# Mutating a nanobody against a Flammeovirga TOBE domain-containing protein

The target, a TOBE domain-containing protein from Flammeovirga: MNRFTGIITRIDGQQNIHQLSIQLNDVSFRALIIDHEINPINFSVGDKVGVIFKDSEVFMGKDHIEHISIQNQVSGVIKNIEIGDVLSRVFLETSIGMVSSLISSSSVKRLDFKKGEKACAFIKTNEIILEKI

The starting nanobody, numbered sequentially along its chain: QVQLQESGGGLVQAGGSLRLSCAASRSLSNDYLMNWYRQPPGMQRELVATIIQEGVTWYADSVKGRFTISRDRARNTVYLQMNSLKPEDTGVYYCNAKDTRDTPSRGPNYWGQGTQVTVSS

Modelled complex:
């Protein structure tokens, strides 16, 4: 489970769908909030929030990708890899902190991910959970 | 295009104060947030303070309670008041304006040239 602290800088949308912009150190994240949830949390610009996403929802690549719909992209250096039979955990040291990703071991092998190399973590806006602090 | 110009840096003894200024070449809409970053010698640039519309602010833990960011909309200028300065506050301080709208991955992000702050023990 990835958990970081940020500040809400912008809220877009109306009625039942909102996109929030959150500043995490030098990186802007986007989170999609749907008001159909029971007891939706009211957020305001300036709120300090927890930014939470599962390591299983972190997509990994070798570099930033400009022509792709995934808005949350965080570059860093691979700090460690825990290799399993089917799944492997990649730890990426980034400007926002340590990001962990749980991906197939075959993907780690195919992409030749190694400790000390650059990589990029990708997280869809709808996989972000916000926690009011 | 927006140009940002920092001023107010210099040499100061520990415990002293400085006020940095960041003048923007034009008025920026509420869609931009204004930041101060610093780059200590030999280290990566780090976010120090942010001001969001309506005067809402954020500070890094290392400067909280000592630094104050403020804005004068009439002068298109953002300030960083730095009090109780420590040698570890030494570095180049950069003003930054960041577009908060959903833009391509290389959306508008403006930087100043930087101003040197040196805090002697």
């Amino acid at each position: 489970m990835n958990r970081f602290t940020g500040i809400i800088t912008r809220i877009d949308g109306q009625q039942n769908i909102h996109q929030l912009s959150i500043q995490l150190n030098d990186v802007s994240f986007r989170a999609l909030i749907i008001d159909h949830e029971i007891n939706p949390i009211n957020f305001s610009v300036g709120d300090k929030v927890g930014v939470i996403f599962k390591d299983s929802e972190v997509f990994m690549g070798k570099d930033h990708i400009e022509h792709i719909s995934i808005q949350n992209q965080v570059s860093g250096v691979i700090k460690n890899i825990e290799i399993g039979d089917v799944l492997s955990r990649v730890f990426l040291e980034t400007s926002i902190g340590m990001v962990s990703s749980l991906i197939s071991s075959s993907s780690v092998k195919r992409l030749d991910f190694k400790k000390g190399e650059k990589a990029c973590a990708f997280i869809k806006t709808n996989e972000i959970i916000l926690e009011k602090i | 295009q927006v140009q940002l110009q920092e001023s107010g840096g210099g040499l100061v003894q520990a415990g002293g104060s400085l006020r940095l200024s960041c003048a923007a070449s034009r008025s920026l809409s509420n869609d931009y947030l204004m930041n101060w970053y610093r780059q200590p010698p030999g280290m990566q640039r780090e976010l120090v303070a942010t001001i969001i519309q309506e005067g809402v602010t954020w500070y890094a833990d290392s400067v909280k309670g000592r630094f104050t960011i403020s804005r004068d909309r009439a002068r298109n200028t953002v300030y960083l008041q730095m009090n109780s300065l420590k040698p570890e506050d030494t570095g180049v301080y950069y003003c930054n304006a960041k577009d908060t709208r959903d833009t391509p991955s290389r959306g508008p992000n403006y930087w100043g040239q930087g101003t040197q702050v040196t805090v002697s023990s």

All structures here, and all gains, losses and ties in binding, are computed rather than measured.

## CDR3 and its CDR1 neighbor

The first round makes K98L in CDR3, where the lysine hydrogen-bonds to the backbone of target D26. Carrying K98L, the binder is predicted to attach more firmly, and the mutation stays. The leucine only grazes target D26 and S28, and binder Y37 stops packing on D26. Further along CDR3, however, T103 hydrogen-bonds to target Q71, P104 packs on target Q73, and S105 bonds to the target's S28 backbone. The benefit probably comes from letting the loop settle differently.

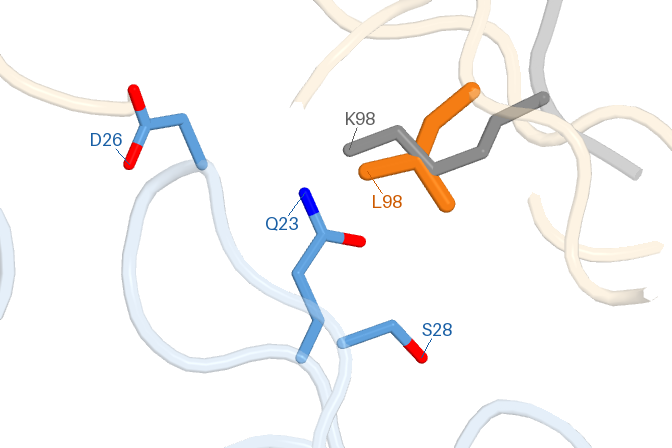
K98L beside target Q23, D26 and S28, with the old side chain gray, the new one orange and target residues blue. Here and below, any dashes link polar atoms that lie close in one sampled model; the discussion ignores those that don't recur across predictions.

Next is L33A, in CDR1, where the leucine packs on target T9. Judged against the best design so far, this variant's modelled hold is firmer, so it is kept too. The alanine hardly reaches target T9 or Q23, but binder T100 now packs on target T9 and R10 and makes a backbone hydrogen bond to S21. Some contacts from binder V56, T103 and S105 go. The smaller side chain seems to make room for CDR3.

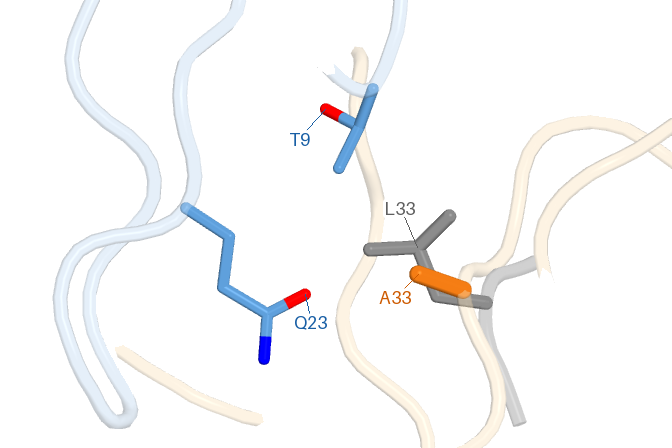
L33A with target T9 and Q23.

D102G removes a CDR3 aspartate that just brushes target R30. Given this mutation, the binder is predicted to bind no differently, and it is not adopted. The glycine backbone hydrogen-bonds to R30, and binder S105 and N109 gain bonds to the target backbone, while P104 comes off target Q73. These changes may simply cancel.

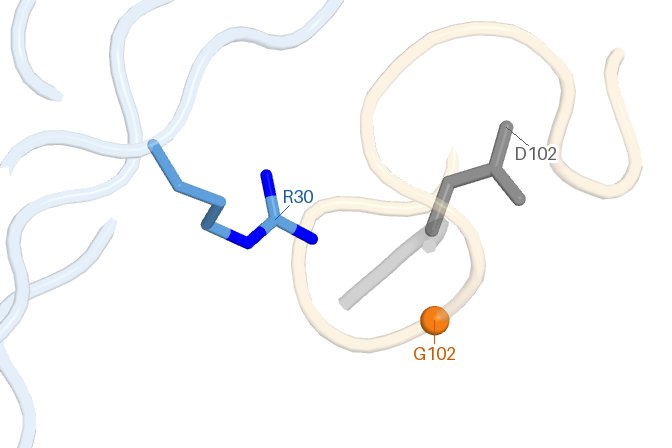
D102G with target R30.

## CDR2 and CDR3 across the target's strands

The next round combines T50E/L98T/T100S. In CDR2, T50 lies lightly against target I7 and Q23. Binder L98 by now packs on target Q23, D26 and S28, and T100 holds target T9, R10 and S21. Carrying all three, the binder is expected to attach far less firmly, and the set is dropped. No reliable pose emerges. Trimming two packing side chains while adding a charge could be responsible, but the effects cannot be separated.

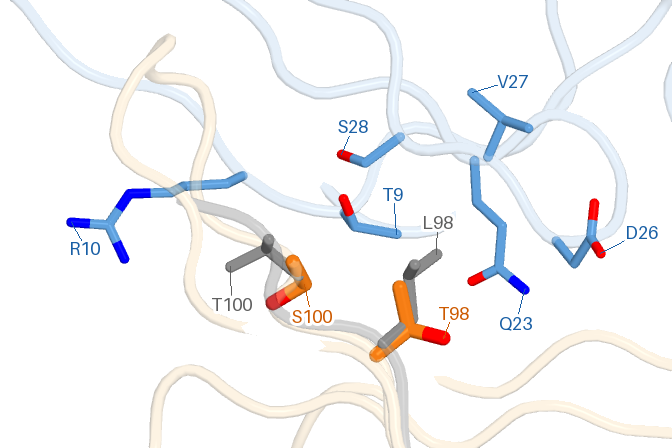
L98T and T100S laid onto the earlier design's pose, near target T9, R10, Q23, D26 and S28.

T50Y/W58F/S105L changes the same T50, the CDR2 tryptophan that packs on target I7, and the serine that bonds to the backbone at target S28 and Q71. Against the best design so far, the predicted hold is far looser, so none is kept. The variant cannot be placed with confidence. Crowding by tyrosine, a smaller ring over I7 and the missing serine hydroxyl are all candidate causes.

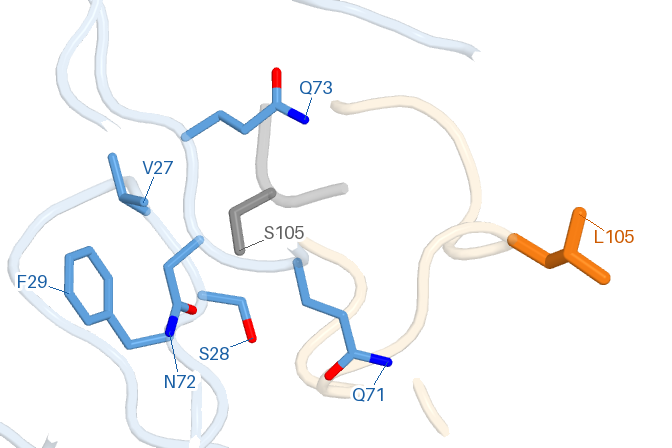
S105L laid onto the earlier design's pose, among target S28, Q71, N72 and Q73.

T100D alone replaces the threonine that packs on target T9 and R10 and bonds through its backbone to S21. With aspartate here, the binder is predicted to bind worse, and threonine stays. Yet the aspartate keeps those contacts and adds hydrogen bonds to target T9 and R30, so the contacts do not explain the loss. Perhaps threonine's branched, methyl-bearing shape fits better, or stripping water from a carboxylate costs more than the new bonds repay.

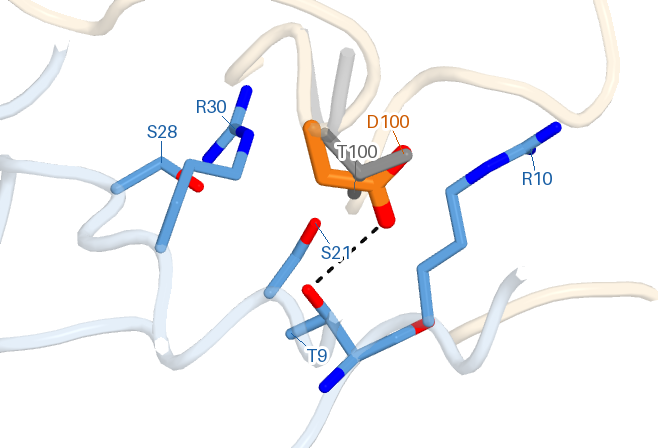
T100D with target T9, R10, S21 and R30.

I52E alters the CDR2 isoleucine that packs on target T9 and V45. Carrying it, the binder is predicted to attach far less firmly, and it is rejected. There is no trustworthy pose to inspect, but a charged group is probably a poor substitute for hydrocarbon against the methyl groups of threonine and valine.

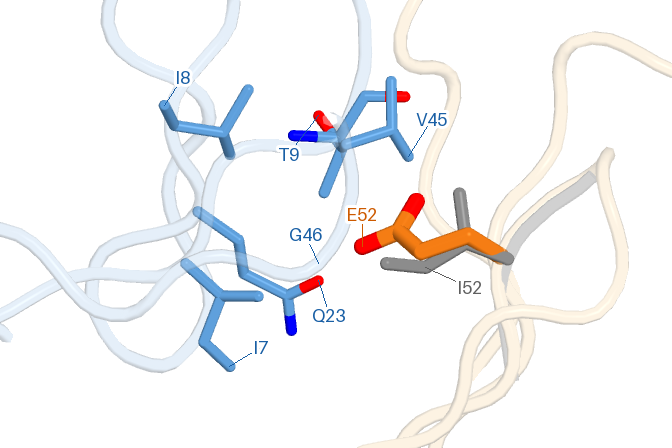
I52E laid onto the earlier design's pose, near target I7, T9 and V45.

## Around target Q23, D26 and S28

P108E replaces a CDR3 proline that packs on target D26. Relative to the best design so far, the computed hold is neither firmer nor looser, and proline remains. The glutamate finds no lasting partner and binder P104 leaves target Q73, while binder V56, D102 and N109 pick up target V45, Q71 and D26, respectively. The proline's contact looks dispensable.

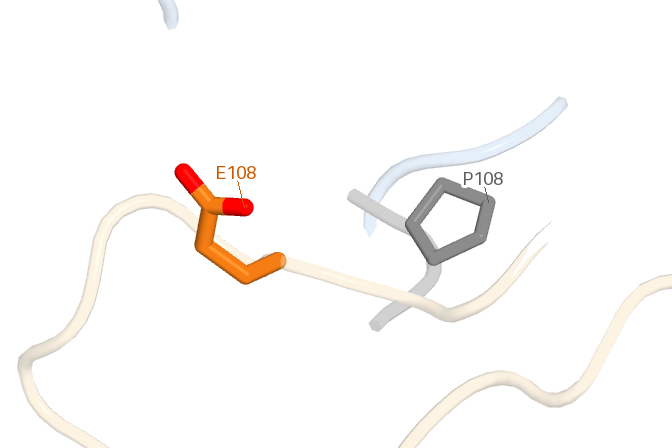
P108E, with the old binder laid onto the new pose and no target residue close enough to draw.

L98K/R101K/D102E restores the original lysine in place of the leucine lying on target Q23, D26 and S28. It also changes R101, which packs on target R10 and makes a backbone bond to R30, and D102, at the edge of R30. Given these, the binder is expected to bind far worse, so they are discarded. No convincing pose is found. Losing leucine may contribute, although the starting design had a defined interface with lysine there.

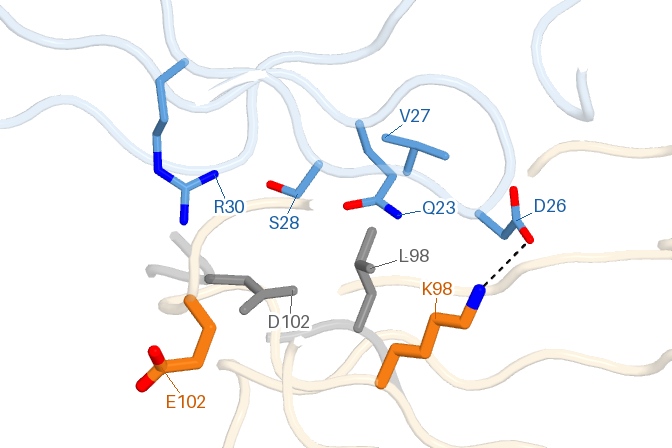
L98K and D102E near target Q23, D26, S28 and R30.

D31E/N35Y/L98D changes that leucine along with two CDR1 residues: D31, which forms a salt bridge with target R10, and N35, which hydrogen-bonds to target Q23. Carrying this set, the binder is expected to attach far less firmly, and it is set aside. The pose is uncertain. Aspartate at 98 could repel target D26, and tyrosine could crowd Q23, but neither is tested alone.

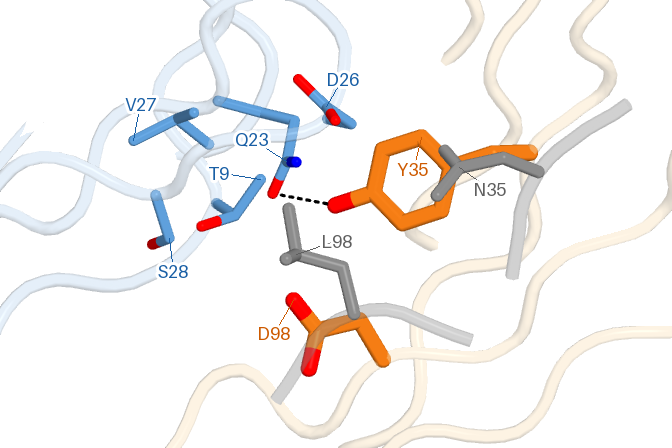
L98D and N35Y near target T9, Q23, D26 and S28.

N35S/T100S/S105G shrinks three binder residues: N35 at target Q23, T100 at target T9, R10 and S21, and S105 at target S28 and Q71. Compared with the best design so far, the modelled hold is looser, and the set is not kept. Serine at 35 still bonds to Q23. Serine at 100 retains R10 and S21 but loses T9, and glycine at 105 bonds only to S28. This fits a role for the threonine methyl, though the other mutations may share the cost.

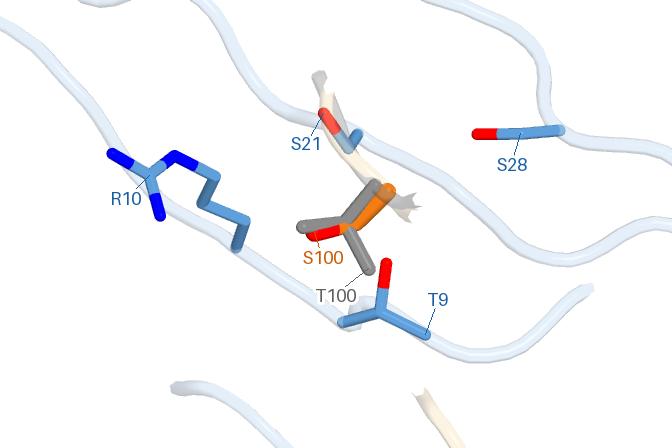
T100S with target T9, R10, S21 and S28.

## The target's V45 patch and Q71–S75 stretch

V56I/T103A/P104G spans two loops. In CDR2, V56 only skims target V45 and G46; in CDR3, T103 grazes target Q71 while P104 packs on Q71 and Q73. With these mutations, the binder is predicted to bind better, and all three are carried forward. Isoleucine packs on V45 and alanine on Q71, while glycine makes little contact. Binder S105 and N109 gain bonds to the backbone of target Q73 and D26, respectively. Longer hydrophobic reach and a more pliable CDR3 could both help, but no single mutation can take the credit.

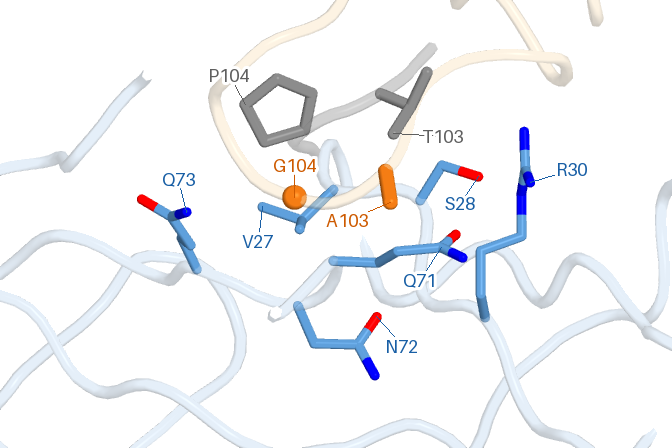
P104G and T103A near target S28, Q71 and Q73, with the old binder laid onto the new pose.

I52T returns to the isoleucine on target T9 and V45. Carrying threonine there, the binder is predicted to attach far less firmly, so isoleucine stays. Threonine still packs on V45, but both it and binder T100 lose T9, despite new CDR3 contacts with target N72 and S75. Together with I52E, this suggests that the position needs a nonpolar side chain large enough to span T9 and V45.

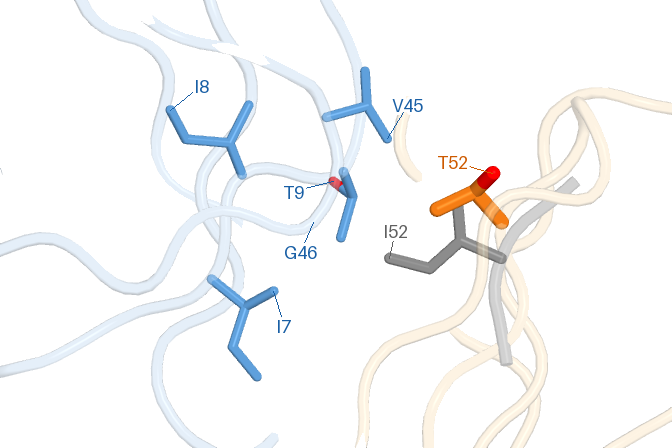
I52T with target I7, T9 and V45.

D99N neutralizes a CDR3 aspartate in slight contact with target S28. Judged against the best design so far, the predicted hold is firmer, and the mutation is adopted. The contacts offer no explanation. Asparagine touches S28 just as lightly, binder R101 and S105 lose hydrogen bonds to target R30 and Q73, and R101 moves close to the like-charged target R10.

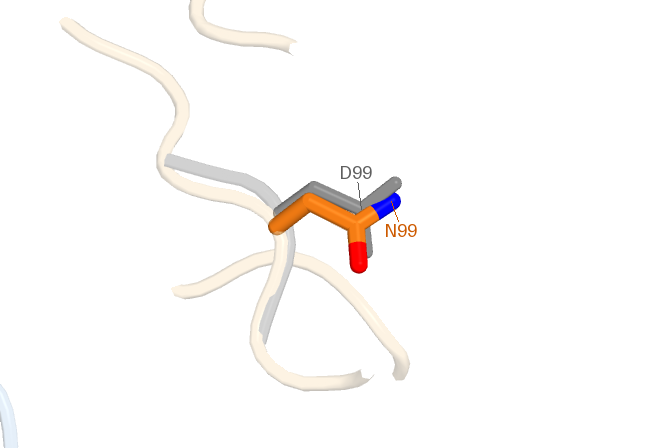
D99N, with no target residue close enough to draw.

L98R/A103N/G104Y replaces the leucine now on target Q23 and S28, the alanine on target R30 and Q71, and the glycine whose backbone now bonds to that of S28. Given all three, the binder is predicted to bind far worse, and they are rejected. No dependable pose results. Each side chain grows, so this close-lying loop may no longer fit.

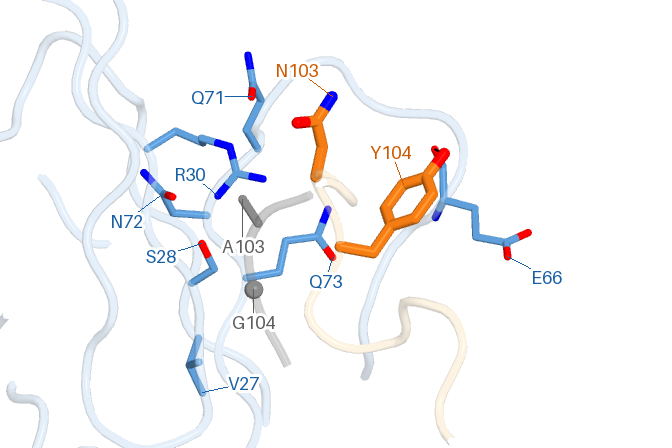
A103N and G104Y near target S28, R30, Q71 and Q73.

L98D/A103I/S105R changes the same leucine and alanine, plus the serine that bonds to the backbone at target Q73 and S75. Carrying these, the binder is expected to attach far less firmly, and they are dropped. Again the pose is unresolved. Charge at 98 and bulk at 103 and 105 are plausible but inseparable causes.

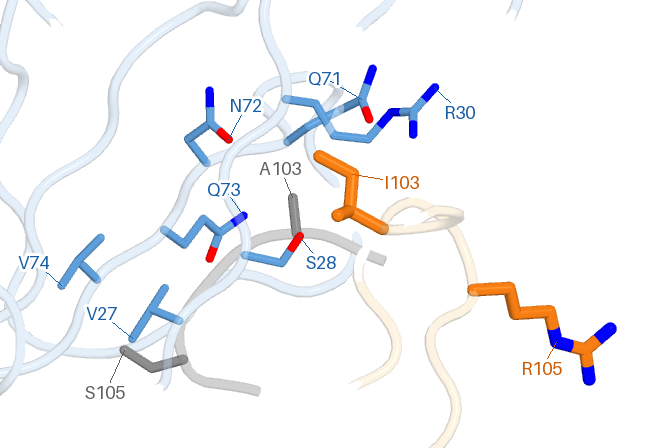
A103I and S105R laid onto the earlier design's pose, near target R30, Q71, Q73 and V74.

## What the target wants

The best design overall carries L33A/V56I/K98L/D99N/T103A/P104G. It has a confidently modelled interface and is predicted to bind far better than the starting nanobody.

Its sequence: QVQLQESGGGLVQAGGSLRLSCAASRSLSNDYAMNWYRQPPGMQRELVATIIQEGITWYADSVKGRFTISRDRARNTVYLQMNSLKPEDTGVYYCNALNTRDAGSRGPNYWGQGTQVTVSS

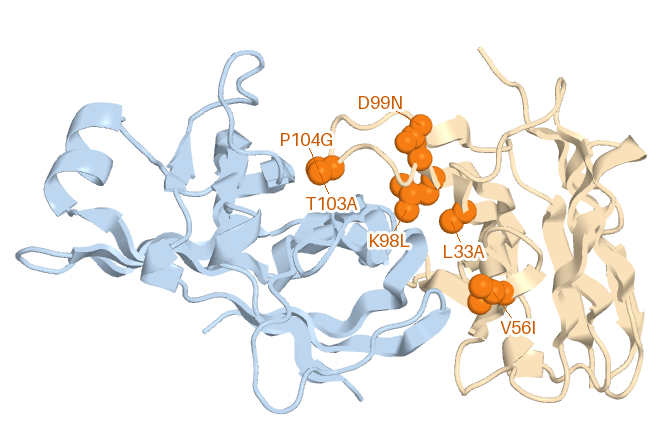
The whole final complex, with the target pale blue, the binder pale orange and side chains that differ from the start as orange spheres.

The predictions favor nonpolar CDR2 side chains over target I7, T9 and V45, supplied by binder W58, I52 and I56, with the clearest evidence for I52. They favor a small residue at binder 33, threonine at 100 against target T9 and R10, leucine at 98 against target Q23 and S28, and asparagine over aspartate at 99. Binder D31 pairs with target R10, and binder N35 and Y37 hydrogen-bond to target Q23, though none of these three is tested alone.

Small residues at binder 103 to 105 appear to suit the surface from target S28 to S75, where much of the hydrogen bonding involves the backbone. The single substitutions at binder 102 and 108 make little predicted difference.

The predictions argue against polar or charged residues at 52 and aspartate at 100. Less certainly, since the evidence comes from combined mutations, they also discourage acidic or basic replacements for L98 and bulky side chains at 103 to 105.